Designing a minibinder for an antibiotic biosynthesis monooxygenase

The target, an antibiotic biosynthesis monooxygenase from Phnomibacter: MQPLTRVVKLTLMPEHIEAFRQIFQEHKQHIAAFEGCLELNAYQDNQEPHVFFTISRWSHTQALDNYRYSEFFKLLWSRVKPMFAAKAVAHSMTVV

The starting binder, 81 residues long: GLEELLREMRRVMVEDFGVSEEEAEEIVQEARELQEEYGDDEEEDVRALRAGFLRIARYSRNPEQMARLARQNVYDVFMAL

Here is the predicted structure of the unmutated complex.
């Protein structure tokens, strides 16, 4: 099994920037506690403050799937989805 | 629209890649349910789903990979953080 790196670009409505930052900070440790989560951070674009990237590493695909199909993630997504100004764009990648 | 895309996805998965009819239907049903619950504009959703599915069909080598990546695409379109 190979580790994967996952990048998700998030585009927030400007009025939700602070709320999103707070929600992510509040939930970061819980996400990172999922078995197989090796790294997790959120980054704000320096030129477009409503644009964020999450970058995470997972030991293998099933570990990511356990998180993304969890009841925890469904609840988190329901809170943040209304804050987005555009569809999230995700890439799951393997190191070369 | 959406139902037309889902019909084509099912056909490609089953006929071109040999994904079982049961698994292909599960993936299509997941897409229908997620679009209903988390969708934005249907035309935008269809465009995103189609683009990802076409990429996956272009590079997939076997039914297991096709099904796994197709399901991943469905969830990435509607639930990605």

The site combines hydrophobic target residues, including L10, F20, F73, L76 and W77, with the positively charged R6, R68, K74, K81 and K87. The binder meets it with its second, third and fourth helices, a connecting loop and its C-terminal tail.

All structures and effects on binding here are computed, drawn from a model's assessment of the predicted interface rather than from measurement. Each step makes substitutions in the template, the best binder so far.

1. Y75K replaces a fourth-helix tyrosine that rests against target Y69. The substitution is predicted to strengthen binding and enters the template. The lysine still touches Y69, but also lies along target R68 and forms a salt bridge with target D65. That charge pairing is the likely benefit.

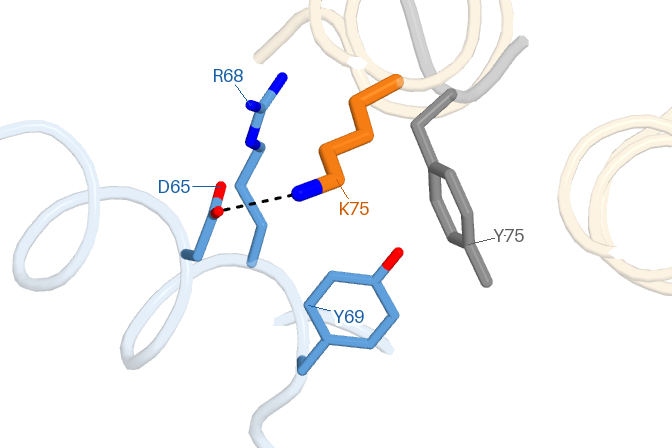
Y75K beside target D65, R68 and Y69, with the old side chain gray, the new one orange and target residues blue. Each close-up shows one of several predicted models, with close polar atoms joined by dashes; some don't hold up in repeat predictions, and the text doesn't count them.

2. A80P and L81F alter the tail. The alanine touches target W77 and A88 and hydrogen-bonds through the backbone to R6; the leucine touches target L76 and W77. Predicted binding strengthens, and both are kept. Proline preserves the alanine's contacts, while phenylalanine also reaches target L10, F24 and T54. A stiffer tail and a fuller hydrophobic pocket could each contribute.

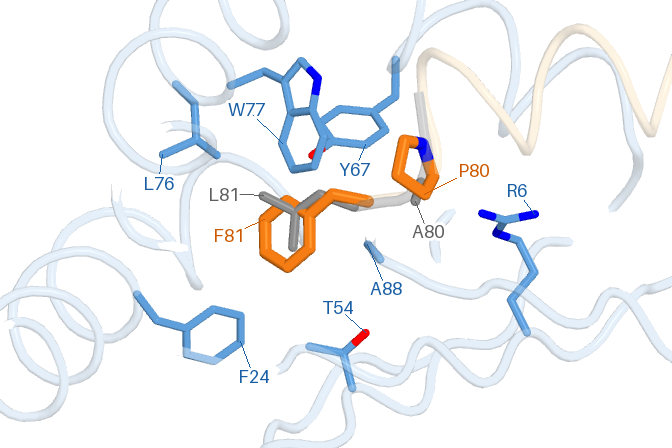
A80P and L81F among target R6, F24, T54, L76, W77 and A88.

3. E37Q and Y38E change the second helix, where the glutamate pairs with target K74 and the tyrosine lies against target F73 and W77. Together they are predicted to weaken binding, so the template stands. The new glutamate pairs with target K81, but this apparently cannot repay the lost salt bridge and aromatic packing.

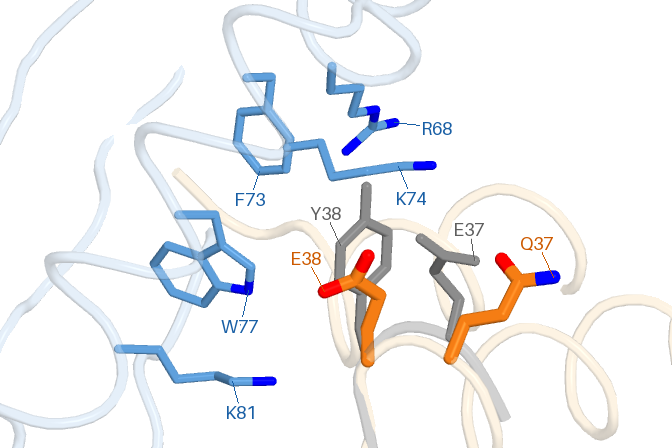
E37Q and Y38E near target F73, K74, W77 and K81.

4. A48E puts an acid in place of a third-helix alanine touching target K87. Predicted binding is essentially unchanged, and alanine stays. The glutamate leans on the same lysine without forming a salt bridge, which may be why its charge adds nothing.

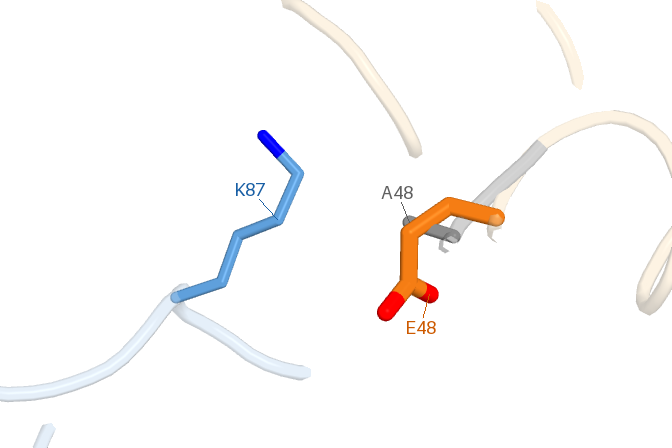
A48E next to target K87.

5. E30D shortens a second-helix glutamate that hydrogen-bonds to target Y69, and P80A removes the proline beside target W77 and A88. The pair weakens modelled binding and is dropped. Aspartate finds no steady partner, and alanine loses touch with W77. Either loss, or a more flexible tail, could be responsible.

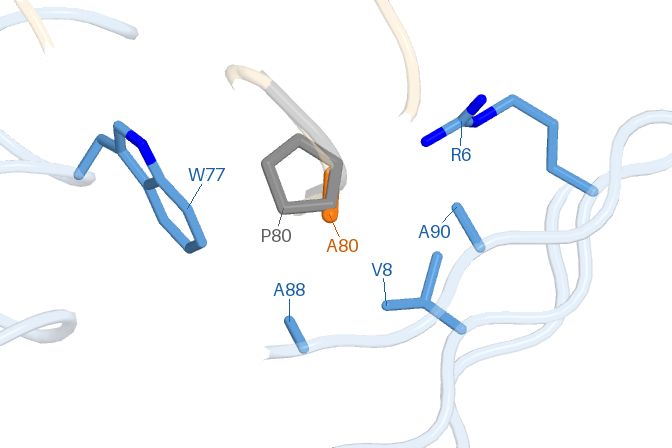
P80A with target R6, W77 and A88.

6. A24V changes a second-helix residue with no steady target contact, while K75R replaces the lysine paired with target D65. Binding is predicted to strengthen, and both join the template. Arginine keeps the salt bridge and adds a backbone hydrogen bond to target R68, while binder L34 settles against target Y69. The valine stays off the interface, making arginine the likelier contributor, though neither is tested alone.

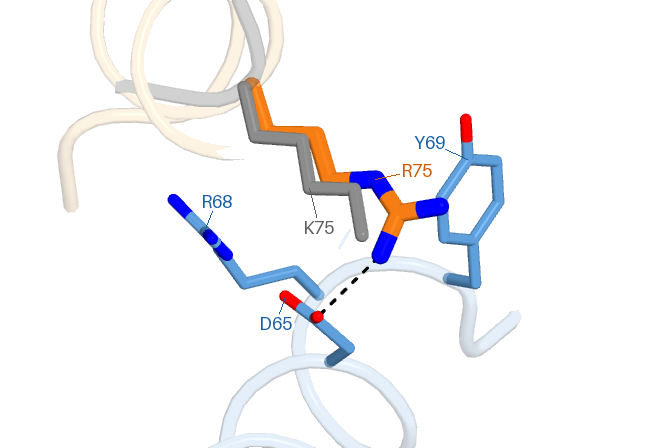
K75R beside target D65, R68 and Y69.

7. D76S replaces a fourth-helix aspartate that forms salt bridges with target R6 and R68 and touches A90. The prediction is weaker binding, so aspartate remains. Serine hydrogen-bonds to both arginines, but a neutral hydroxyl is probably a poor substitute for a negative charge between them.

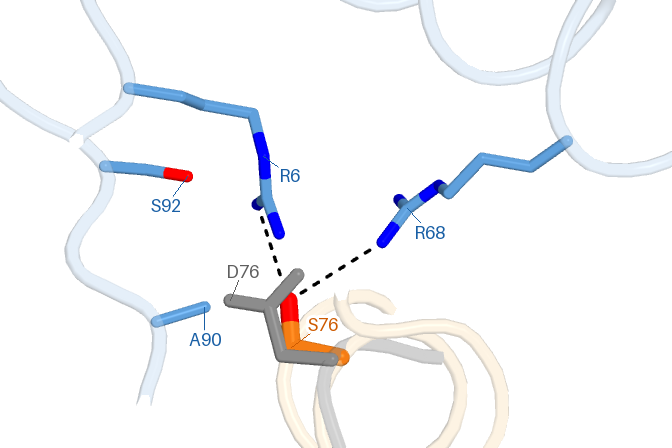
D76S with target R6, R68, A90 and S92.

8. M79L swaps the tail methionine lying against target R68, Y69 and F73. It is predicted to weaken binding and is not kept. Leucine touches the same residues, so its own contacts do not explain the result. Its branched shape may nudge the neighbors, since binder R75 loses its backbone hydrogen bond to target R68.

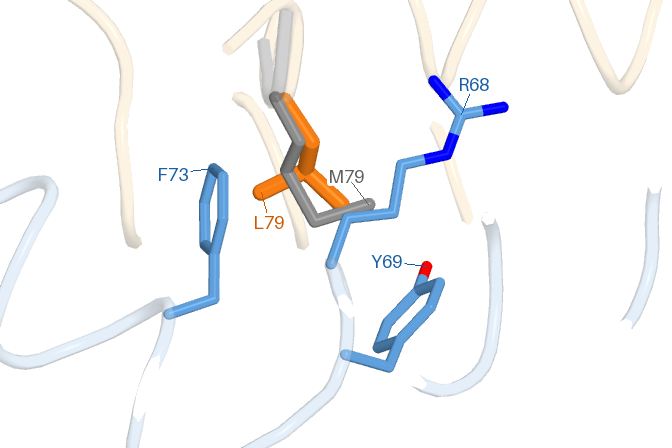
M79L against target R68, Y69 and F73.

9. R75F replaces the arginine paired with target D65, and P80A the proline against target W77 and A88. Predicted binding weakens sharply, and both are discarded. Phenylalanine touches target R68 and Y69 but cannot form the salt bridge, while alanine loses target W77 and the backbone bond to R6. Loosening both positions may explain the size of the drop.

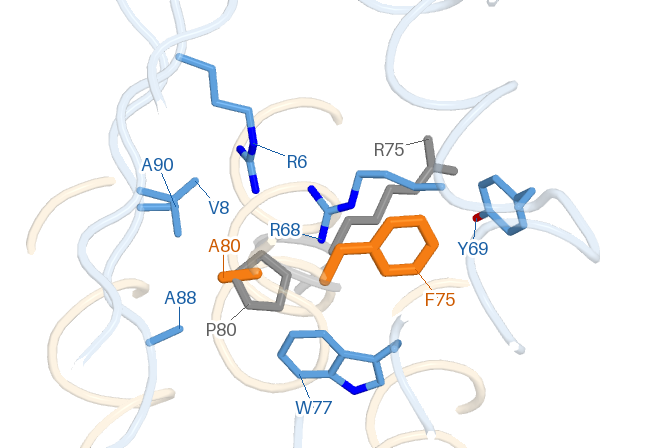
R75F and P80A near target R6, R68, Y69, W77 and A88.

10. E30S trims the glutamate that hydrogen-bonds to target Y69. Modelled binding holds about level, and the template is unchanged. Serine only grazes the tyrosine, which now hydrogen-bonds to binder R75. The original bond seems dispensable, which casts more suspicion on P80A in step 5.

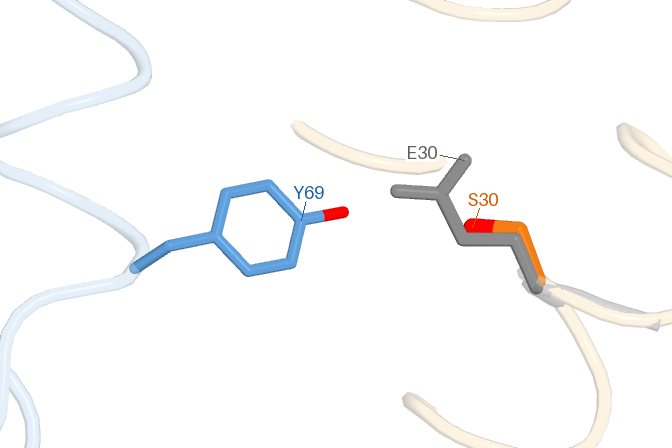
E30S beside target Y69.

11. Y38K and F81E exchange aromatic rings for charges. The tyrosine rests on target F73, K74 and W77, and the phenylalanine sits among target L10, F20, F24, L76, W77 and V80. Binding is predicted to weaken greatly, and neither is kept. Lysine retains only a backbone bond to target K81. Glutamate hydrogen-bonds to target T54 but gives up most of the original pocket contacts. Lost packing and a charge in oily surroundings probably both hurt.

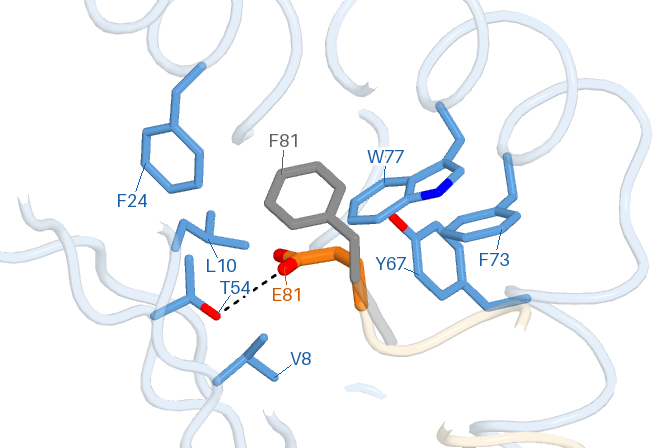
F81E among target L10, F24, T54, Y67, F73 and W77.

12. D45E lengthens the third-helix aspartate that pairs with target K87. There is little predicted effect on binding, so aspartate stays. Glutamate merely brushes the lysine, suggesting that this salt bridge is not essential while the position remains acidic.

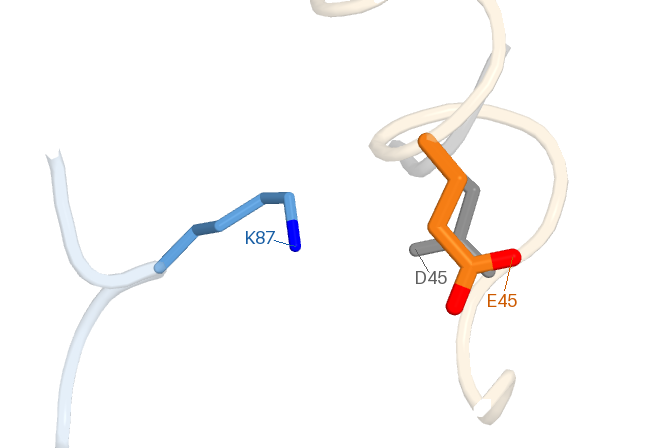
D45E next to target K87.

13. E8F changes a first-helix residue with no steady target contact, and P80A replaces the proline on target W77 and A88. The combination is predicted to weaken binding and is set aside. Phenylalanine finds no partner, while alanine loses target W77 and the backbone bond to R6. The tail is the likelier cause, although an indirect effect of E8F remains possible.

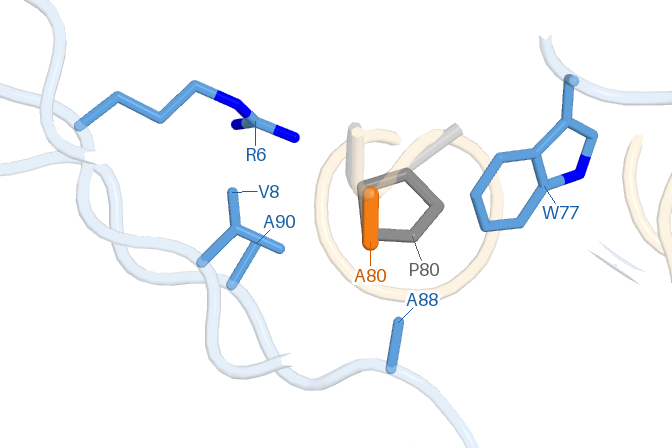
P80A near target R6, V8, W77 and A88.

14. E30N replaces the glutamate bonded to target Y69, and F81Y adds a hydroxyl to the ring in the hydrophobic pocket. Computed binding weakens, leaving the template as it is. Asparagine keeps the hydrogen bond, while tyrosine trades target F24 for T54. Burying a polar hydroxyl may be the cost, but the two effects are not separated.

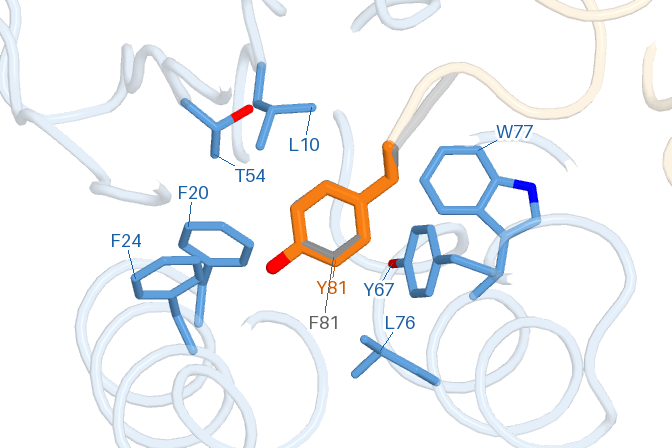
F81Y among target L10, F20, F24, T54, L76 and W77.

15. D45E and V77I enlarge two binder residues near target K87: the aspartate paired with it and a fourth-helix valine that skims it. Predicted binding stays about the same, and neither is adopted. Glutamate makes only glancing contact and isoleucine has no steady partner, again suggesting some latitude around this lysine.

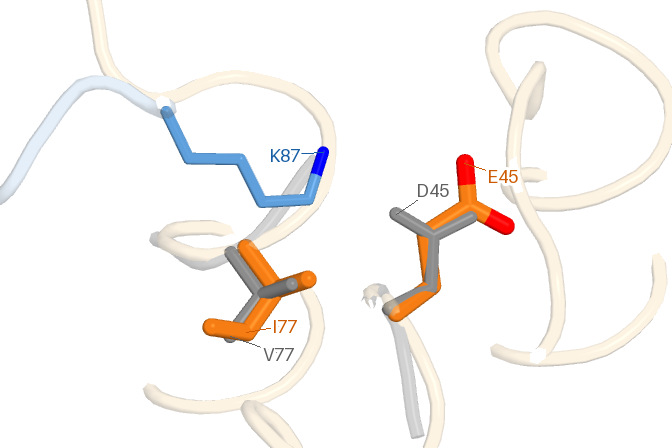
D45E and V77I around target K87.

16. E44W replaces a third-helix glutamate at the edge of target K87, and P80Q the proline against target W77 and A88. The pair is predicted to weaken binding substantially and is rejected. Tryptophan reaches target A86, while glutamine keeps the proline's contacts and adds target A90 and a hydrogen bond to the A88 backbone. These contacts do not explain the drop; losing tail rigidity or a negative charge might.

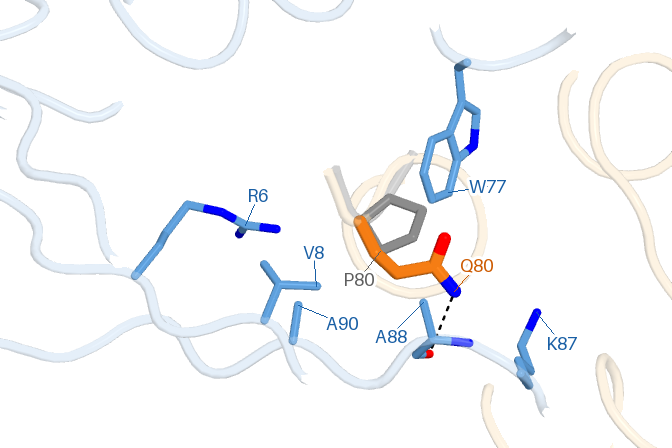
P80Q with target R6, W77, A88 and A90.

17. E30K reverses the charge of the glutamate bonded to target Y69, and E44D shortens the one grazing target K87. Much weaker binding is predicted, so both are dropped. Aspartate has no steady contact, lysine hardly reaches Y69, and binder L34 and R75 both lose their packing against that tyrosine. Since serine is tolerated at position 30, the added positive charge is a likelier problem than the missing hydrogen bond, though E44D may contribute.

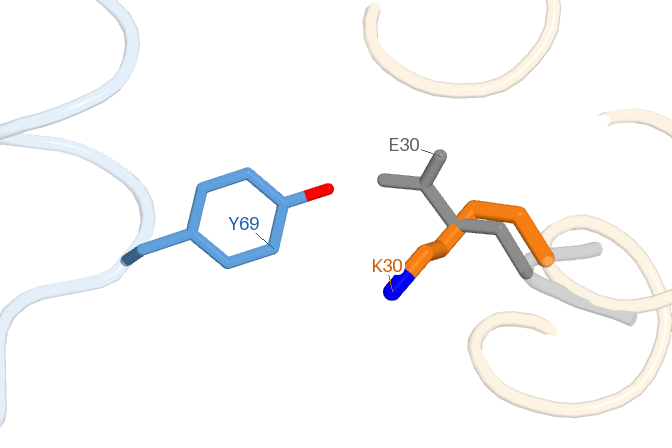
E30K beside target Y69.

18. D45K puts lysine in place of the aspartate paired with target K87. This weakens predicted binding severely, and the template stands. The new lysine sits close to target K81, and binder Y38 and D40 each lose a contact with that residue. Glutamate gives up the K87 salt bridge without apparent cost, so repulsion between like charges is the likely cause.

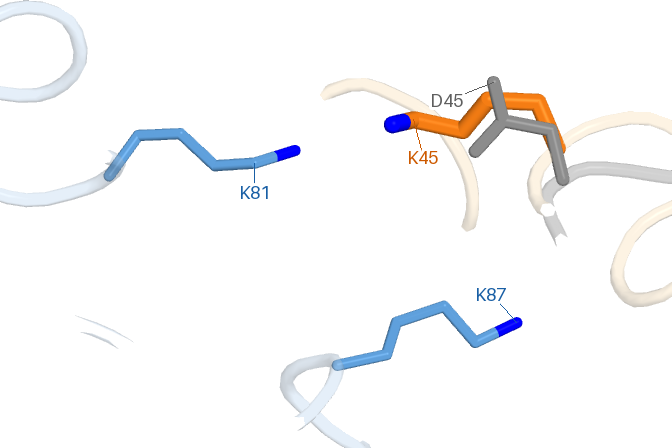
D45K near target K81 and K87.

The best design is the template from step 6, carrying A24V, Y75R, A80P and L81F. Its interface is modelled with confidence, and it is predicted to bind far more strongly than the starting binder.

Its sequence: GLEELLREMRRVMVEDFGVSEEEVEEIVQEARELQEEYGDDEEEDVRALRAGFLRIARYSRNPEQMARLARQNVRDVFMPF

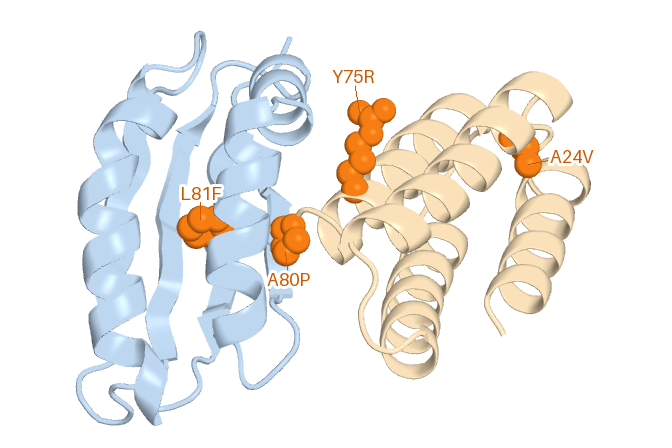
The final complex, with the target pale blue, the binder pale orange and side chains that differ from the start as orange spheres.

The predictions favor a binder anchored by its fourth helix and tail. They prefer a positive side chain at binder position 75 to meet target D65, and aspartate at 76 between target R6 and R68. In the binder's tail, they favor methionine over leucine at 79, proline at 80, and phenylalanine at 81 for the hydrophobic pocket. On its second helix, E37 and Y38 supply a salt bridge and aromatic packing. The evidence for positions 37, 38, 80 and 81 comes only from paired substitutions.

Binder positions 30, 45 and 48 tolerate some change, but the predictions argue against a positive charge at 45, and probably at 30. They also suggest avoiding polar groups in the pocket and keeping the tail's proline, even when a replacement offers extra contacts.